# A two-helix binder on the acidic face of diphthamide biosynthesis protein 3

Target, diphthamide biosynthesis protein 3 (possibly one domain of it): MPVSFYDEIELEDMSYDDEKDVFHYPCPCGDRFEITRQQLKDAEDVARCPSCSLIIRVVFDPIDFEDGDEDEAPVNTIDVASQAVAAAA
Starting binder, a minibinder: SDEEMERILERRLRRVERRKKRLKMIKHMLRMLLAMPSISMMIRRMLQMELMMVKMMIRPLRRIKMRIRRMLHRVRKRIRRARRRAANQ

Predicted structure:
């Protein structure tokens, strides 16, 4: 059965719940679509409503999840270039 | 120069974001109109076709935004790296 999305929603348009680490978007049924940050990191892009069978496709930019890698991996001993590609500069 | 490239990319990014935001507002309006129970089936079908067209216009802008953000990320890394070298003189 082909997957039939109610809509494609950009992650930037979803509300973030910092306490549960989950993104929400309003569902026409009155509840909310949900997808966790971990699910997005695992390359899942389907948010489901817990109250009905509707699903949305979540569109996101992988750069938004690179901040952890940018958390000063260069502790002044290695260049970012060395990290990403073997010392070709 | 990398600083000039950054300015060019930032300007392009803002332009893409404005176009995309405008289309998303239209998409939202169409969704609200489609949620009204009183619209005729003919009008509903017309709105659904307009909604589909708006979604199709958003997709290429989304891809362009992601490409610009990736290029901007690389340029900013080069600028930061060059500034570190200059400070270590």
């Amino acid at each position: 059965m082909p997957v039939s999305f109610y809509d494609e929603i950009e992650l930037e348009d979803m509300s973030y719940d910092d306490e549960k680490d989950v993104f929400h978007y309003p569902c026409p049924c009155g509840d909310r679509f949900e997808i966790t940050r971990q699910q997005l990191k695992d390359a899942e892009d389907v948010a489901r409503c817990p109250s009905c069978s509707l699903i949305i496709r979540v569109v996101f930019d992988p750069i938004d999840f690179e901040d952890g890698d940018e958390d000063e991996a260069p502790v002044n001993t290695i260049d970012v270039a060395s990290q990403a590609v073997a010392a070709a500069a | 120069s990398d600083e000039e490239m950054e300015r060019i990319l930032e300007r392009r990014l803002r332009r893409v974001e404005r176009r995309k935001k405008r289309l998303k507002m239209i998409k939202h309006m169409l969704r609200m109109l489609l949620a009204m129970p009183s619209i005729s089936m003919m009008i509903r079908r017309m709105l659904q076709m307009e909604l589909m067209m708006v979604k199709m216009m958003i997709r290429p802008l989304r891809r362009i935004k992601m490409r610009i953000r990736r290029m901007l990320h690389r340029v900013r890394k080069r600028i930061r790296r060059a500034r570190r070298r200059a400070a270590n003189q």

Every structure and every outcome below comes from a computer model; no assay has tested any of them.

The target takes part in making diphthamide, a modified histidine on elongation factor 2. Its site here is strongly acidic. Glu8, Glu10, Glu12, Asp7 and Asp13 lie along one stretch, and Asp61, Asp64 and Asp69 along another. Between the acids sit greasier residues: Tyr6, Tyr25, Val59, Phe60 and Ile63. Arg57 is a rare positive charge.

The starting binder lays two helices on this surface, both rich in lysine and arginine. Helix 1 mostly faces the target's Asp7 to Asp13 stretch. Helix 2 runs from Asp7 and Glu8 across to Asp61 and Asp64. Each round changes the best design so far, which is replaced only when a variant is predicted to be better.

## Helix 1 and the outer end of helix 2

Problem, round 1: On helix 1, the binder's Lys20 forms salt bridges with the target's Glu10 and Glu12. Arg31 packs against the target's Tyr6 and Asp7 and pairs with Asp7's charge. What does p.Lys20His + p.Arg31Phe do?

Solution: Predicted binding is weaker, and the starting design stays the best design so far. The model finds no reliable placement for the variant, so its new contacts are unknown. A likely factor is that the pair strips positive charge from a helix facing acids, though the two mutations can't be separated.

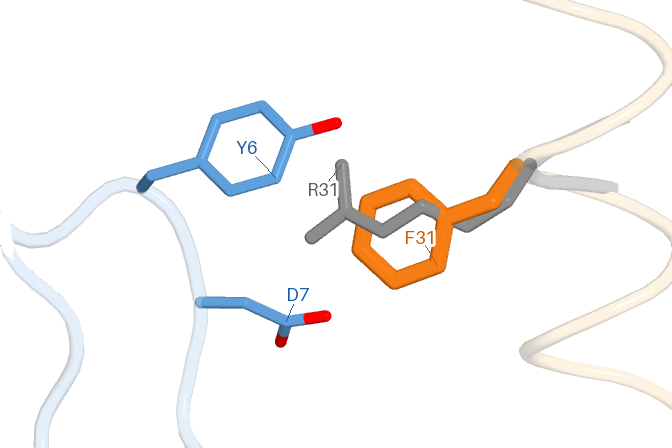
p.Arg31Phe near the target's Tyr6 and Asp7, laid onto the earlier design's pose, with the old side chain gray, the new one orange and the target blue. Throughout, dashed lines are the polar contacts of just the one model drawn; some don't hold up in repeat predictions, and the text doesn't count them.

Problem, round 2: Arg81, far along the binder's helix 2, has no lasting contact with the target. Does p.Arg81Ala matter?

Solution: The prediction hardly moves, and the best design so far is kept. Ala81 touches nothing steadily either, which fits a side chain that isn't contributing in this pose.

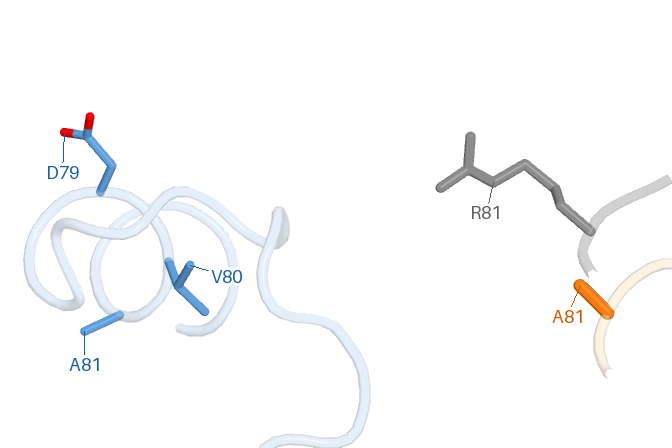
p.Arg81Ala, drawn with the target's Asp79, Val80 and Ala81.

Problem, round 3: The binder's Glu17 has no steady partner, while Arg31 still packs on Tyr6 and Asp7 and bridges to Asp7. What follows from p.Glu17Lys + p.Arg31Glu, which swaps the sign of both charges?

Solution: The variant comes out behind in the prediction and isn't carried forward. Again no trustworthy placement emerges. Glu31 would bring a negative charge towards the target's Asp7, so repulsion is a reasonable suspect, but the pair hides each mutation's share.

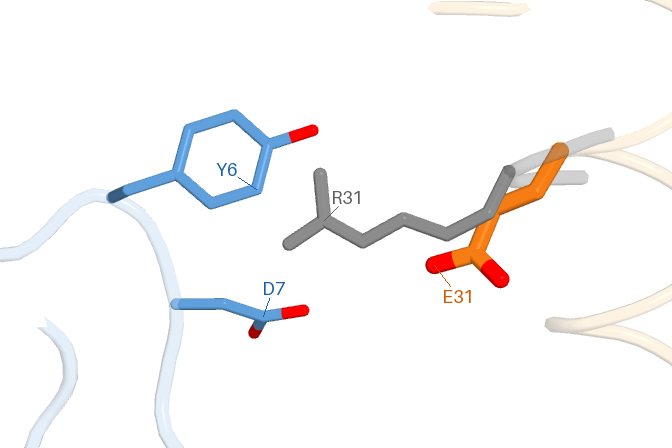
p.Arg31Glu beside the target's Tyr6 and Asp7.

## Helix 2 over Phe60, Asp61 and Asp64

Problem, round 4: The binder's Arg69 packs on the target's Asp61 and forms salt bridges with Asp61 and Asp64. Can an aromatic ring replace it, as in p.Arg69Tyr?

Solution: Predicted affinity falls, and Arg69 stays. The model doesn't settle on a dependable pose for Tyr69. Tyrosine is normally uncharged and can't form those two salt bridges, which probably accounts for at least part of the loss.

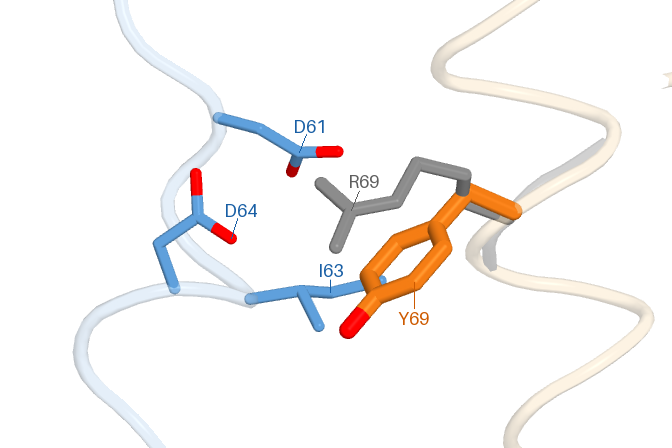
p.Arg69Tyr near the target's Asp61, Ile63 and Asp64, laid onto the earlier design's pose.

Problem, round 5: One helical turn earlier, the binder's Met66 packs only on the target's Asp61. What changes with p.Met66Phe?

Solution: The predicted effect is positive, and this variant becomes the best design so far. Phe66 packs on Val59 and Phe60 as well as Asp61. The larger aromatic side chain probably makes better use of the greasy patch beside the acid.

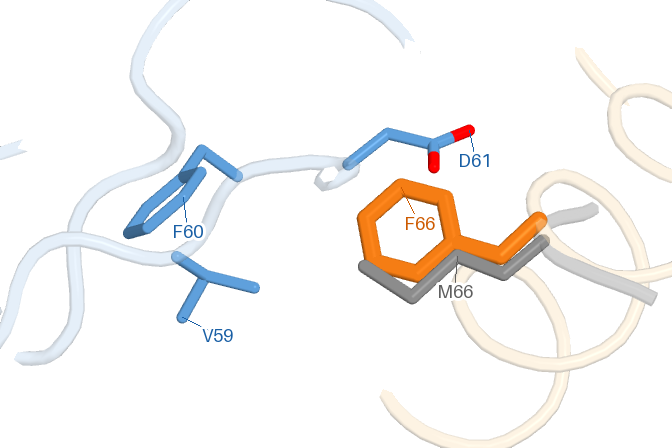
p.Met66Phe against the target's Val59, Phe60 and Asp61.

## Helix 1 over Tyr6 and Asp7

Problem, round 6: With Phe66 in place, the binder's Arg31 still packs on the target's Tyr6 and Asp7 and bridges to Asp7. How much is lost with the small, neutral side chain of p.Arg31Asn?

Solution: Very little: predicted binding is about level, and the best design so far is unchanged. Asn31 just grazes Asp7, and the binder's Arg62 now sits near the target's Arg57, a like charge. The Arg31 salt bridge may therefore be worth less than it looks.

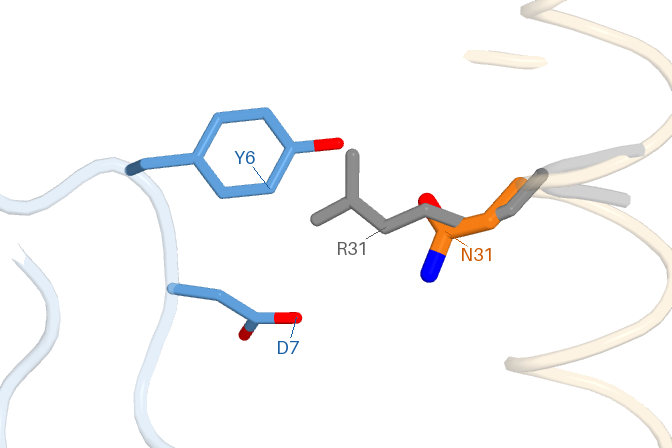
p.Arg31Asn beside the target's Tyr6 and Asp7.

Problem, round 7: The same Arg31, with the same contacts, now becomes an aromatic ring that is also polar: p.Arg31His. Does this suit a tyrosine next to an aspartate?

Solution: The variant is superior by the score and becomes the best design so far. His31 hydrogen-bonds to the target's Tyr6 and Asp7 and packs on Tyr6, while the binder's Lys27 gains packing on Asp7. Ring packing together with polar contacts plausibly serves this mixed spot well.

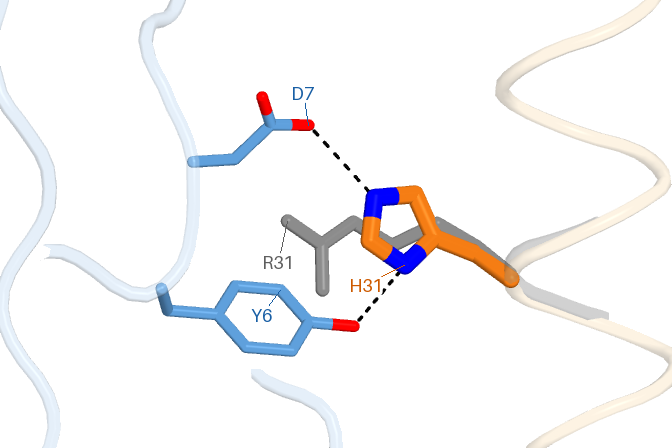
p.Arg31His near the target's Tyr6 and Asp7, with the old binder laid onto the new pose.

## The middle of the site, between the helices

Problem, round 8: On helix 2, the binder's Lys55 forms a salt bridge with the target's Asp7. Arg62 bridges to Glu8 and packs on Glu10 and Val59. What if both charges go, in p.Lys55Met + p.Arg62Val?

Solution: Predicted binding is stronger, and the double mutant becomes the best design so far. The pose shifts. Met55 lightly touches Asp7 and Glu8, and Val62 packs on Glu10. Elsewhere in the binder, Lys20 now packs on Glu10, His31 packs on Asp7, and Lys65 adds a salt bridge with Glu10. Perhaps the remaining lysines cover the acids well enough to spare two charges; neither mutation is tested alone.

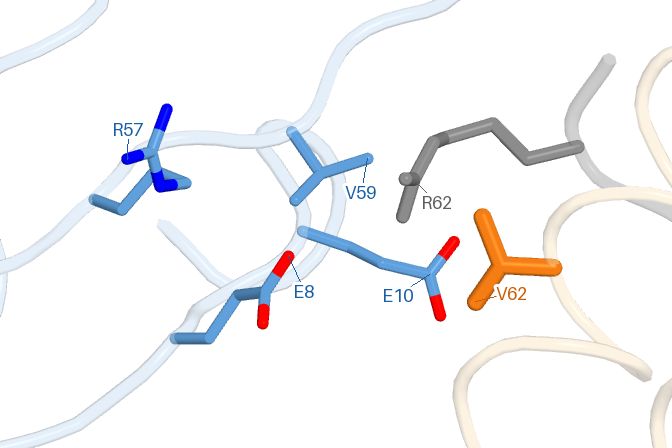
p.Arg62Val among the target's Glu8, Glu10, Arg57 and Val59.

Problem, round 9: The binder's Glu17 now lies near the target's Glu12, negative beside negative. Does p.Glu17Lys, this time alone, help?

Solution: The outcome is about the same, so Glu17 remains. Lys17 finds no steady partner, although the binder's Arg70 gains packing on Ile63. Removing the like charge seems to bring little when the new side chain makes no contact of its own.

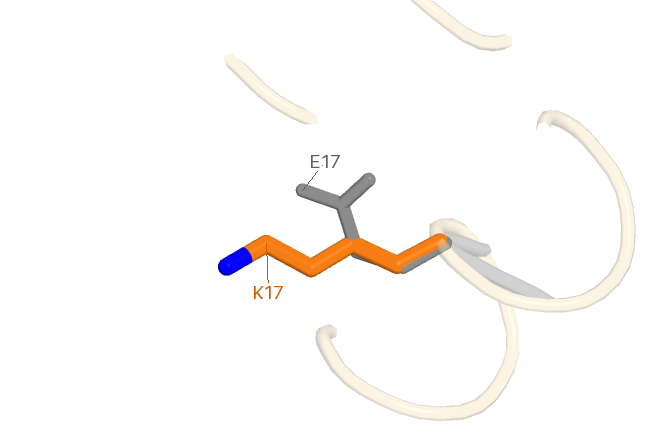
p.Glu17Lys, with the old binder laid onto the new pose and no target residue close enough to be drawn.

Problem, round 10: The binder's Lys20 packs on the target's Glu10 and bridges to Glu10 and Glu12. Lys24 bridges to Glu10, Glu12 and Asp13. What does p.Lys20Tyr + p.Lys24Arg do?

Solution: Predicted affinity falls sharply, and both lysines stay. No reliable pose emerges, so the new contacts can't be read. Arg24 keeps its positive charge but Tyr20 does not, which makes the lost charge a candidate cause, not a proven one.

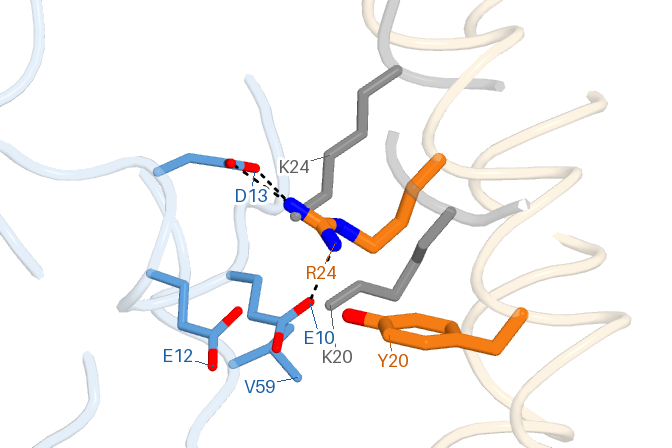
p.Lys20Tyr + p.Lys24Arg near the target's Glu10, Glu12, Asp13 and Val59.

## Helix 2 from Glu10 to Asp64

Problem, round 11: The binder's Phe66 packs on the target's Val59, Phe60 and Asp61. Arg69 packs on Asp61 and bridges to Asp61 and Asp64. Both change conservatively in p.Phe66Tyr + p.Arg69Lys. Is similar good enough?

Solution: The pair comes out far behind in the prediction and is dropped. The pose shifts. Tyr66's side chain hydrogen-bonds to the backbone of Val59 and packs on Phe60 and Asp61, but no longer on Val59. Lys69 only brushes Asp64. The weakened charge pairing at 69 may matter most, but the pair leaves that open.

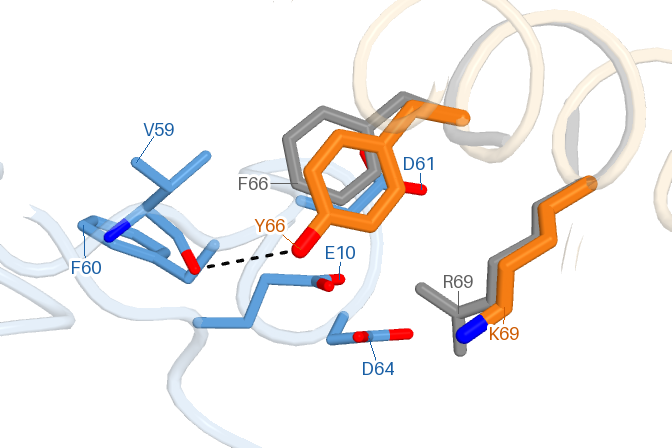
p.Phe66Tyr + p.Arg69Lys near the target's Glu10, Val59, Phe60, Asp61 and Asp64, with the old binder laid onto the new pose.

Problem, round 12: The binder's Lys65 bridges to the target's Glu10 and Glu12, and Arg69 holds Asp61 and Asp64 as before. What comes of p.Lys65Arg + p.Arg69Asn?

Solution: The variant is far inferior by the score, and the best design so far stands. Arg65 keeps both salt bridges, whereas Asn69 has no steady contact. The pose shifts, and the binder's His73 loses its packing on Ile63. Suspicion falls on the short, uncharged Asn69, without proof.

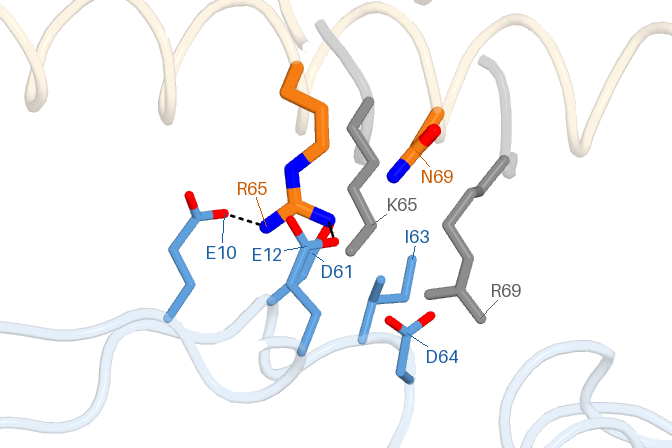
p.Lys65Arg + p.Arg69Asn near the target's Glu10, Glu12, Asp61, Ile63 and Asp64.

## Across the acidic strand

Problem, round 13: The binder's Glu17 still sits near the target's Glu12. Does trimming it away, in p.Glu17Ala, do anything?

Solution: Next to nothing changes in the prediction, and Glu17 is retained. Ala17 makes no steady contact. The like charge at this position appears to cost little.

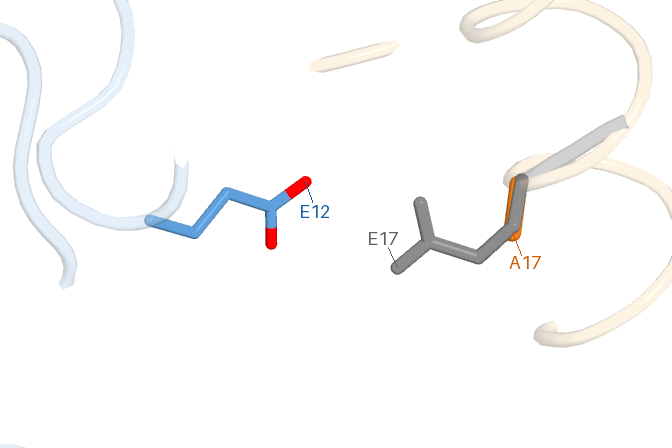
p.Glu17Ala near the target's Glu12.

Problem, round 14: The binder's Lys20 packs on the target's Glu10 and bridges to Glu10 and Glu12. Is one positive side chain as good as another here, as p.Lys20Arg asks?

Solution: The predicted effect is negative, so Lys20 stays. Arg20 makes the same kinds of contact with the same residues, but the pose shifts. The listed contacts don't explain the loss.

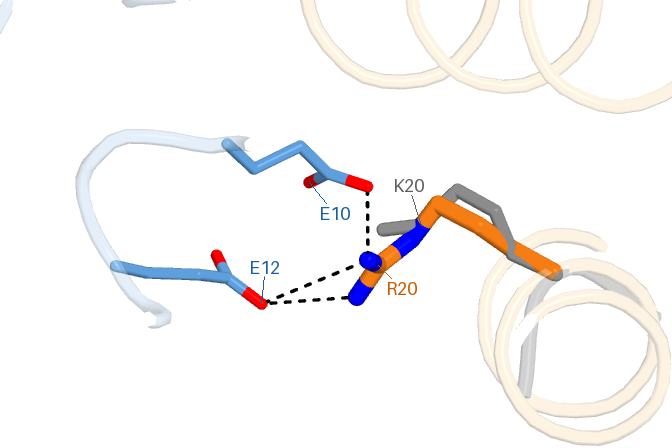
p.Lys20Arg near the target's Glu10 and Glu12, with the old binder laid onto the new pose.

Problem, round 15: The binder's Val62 packs on the target's Glu10, and Arg69 packs on Asp61 and bridges to Asp61 and Asp64. What happens with p.Val62Arg + p.Arg69His?

Solution: Predicted binding is much weaker, and neither mutation is kept. Arg62 forms salt bridges with Glu8 and Glu10 and packs on Val59, but His69 scarcely reaches Asp61. In the shifted pose, the binder's Met55 packs on Glu8 while Lys20 loses its packing on Glu10. The new charge pairs at 62 evidently don't make up for the other changes, perhaps including the lost salt bridges at 69.

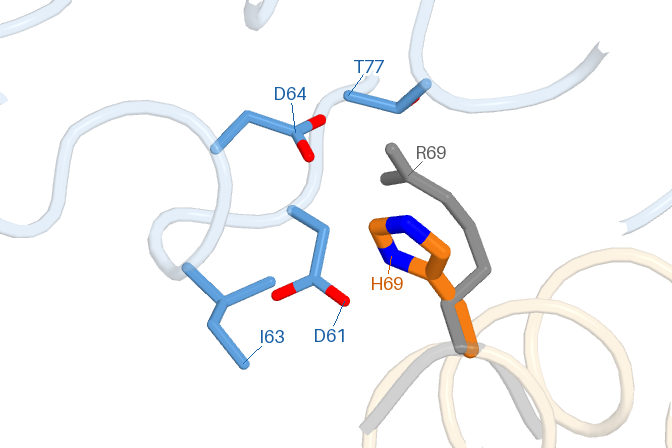
p.Arg69His near the target's Asp61, Ile63, Asp64 and Thr77, with the old binder laid onto the new pose.

Problem, round 16: The binder's Lys20 and Lys24 together engage the target's Glu10, Glu12 and Asp13, and Lys20 also packs on Glu10. What does p.Lys20Arg + p.Lys24Tyr do?

Solution: Predicted affinity drops by a wide margin, and both lysines remain. Arg20 keeps its contacts and adds a salt bridge with Asp13. Tyr24 has only a hydrogen bond to Glu10, and the pose shifts. An uncharged ring in place of Lys24 probably hurts, on top of whatever Arg20 costs.

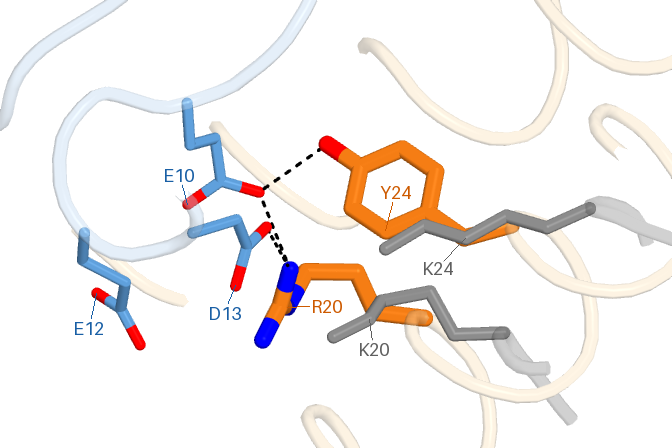
p.Lys20Arg + p.Lys24Tyr near the target's Glu10, Glu12 and Asp13.

## Positions outside the main contacts

Problem, round 17: Neither His28 on the binder's helix 1 nor Pro60 on its helix 2 has a steady target contact. Can p.His28Gln + p.Pro60Gly make any difference?

Solution: Yes: the variant comes out ahead in the prediction and becomes the best design so far. Gln28 lightly touches the target's Tyr25, Gly60 touches nothing, and the pose shifts. These contacts are too slight to explain the gain, and the two mutations aren't separated.

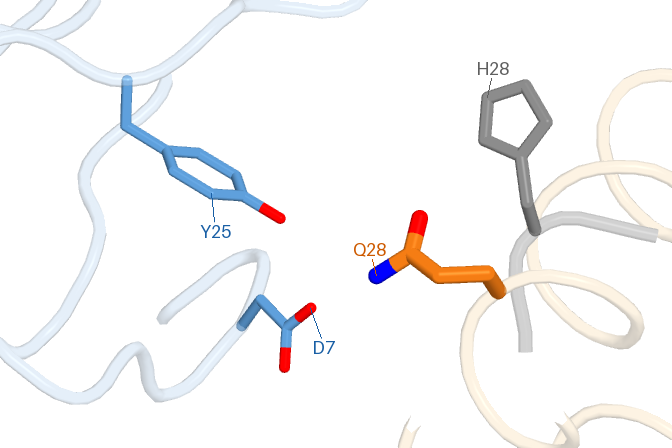
p.His28Gln near the target's Asp7 and Tyr25.

## What this target wants from a binder

The overall best design is the one from the round just described, predicted to be far better than the start.

Final binder: SDEEMERILERRLRRVERRKKRLKMIKQMLHMLLAMPSISMMIRRMLQMELMMVMMMIRGLVRIKFRIRRMLHRVRKRIRRARRRAANQ

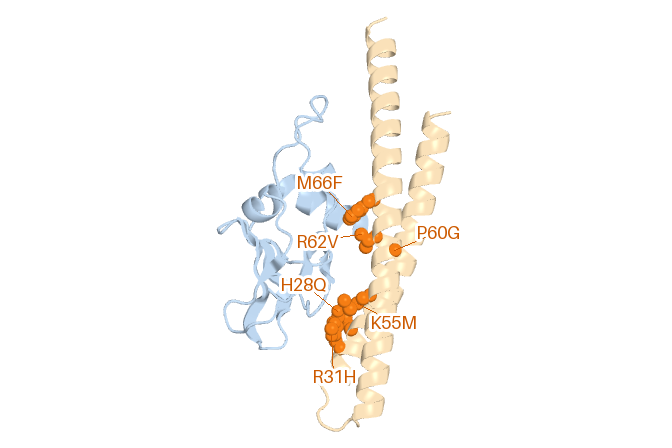
The whole final complex, with the target pale blue, the binder pale orange and the side chains that differ from the start shown as orange spheres.

The predictions favor positive charge held at particular places. On helix 1, Lys20 and Lys24 serve the target's Glu10 and Glu12, with Lys24 also reaching Asp13. Arginine at 20 is worse even alone; at 24, arginine and tyrosine fail only in company. On helix 2, Lys65 covers Glu10 and Glu12. Arg69 holds Asp61 and Asp64, and every replacement tried there does worse, though only tyrosine was tried alone.

Between the acids, they favor side chains matched to the surface. Phenylalanine at 66 suits Val59, Phe60 and Asp61. Histidine at 31 suits Tyr6 and Asp7, where asparagine merely equals arginine. Met55 and Val62 suggest that not every acid needs its own salt bridge, but they arrived together.

What to avoid is losing charge at 20, 24 or 69, placing a negative charge near Asp7, or assuming that a similar side chain will do the same job. Position 17 looks tolerant. Position 81 did too in the starting pose, but in the final one Arg81 bridges to Asp71, so that verdict may no longer hold. The gain from Gln28 and Gly60 is a reminder that contacts alone don't explain every prediction.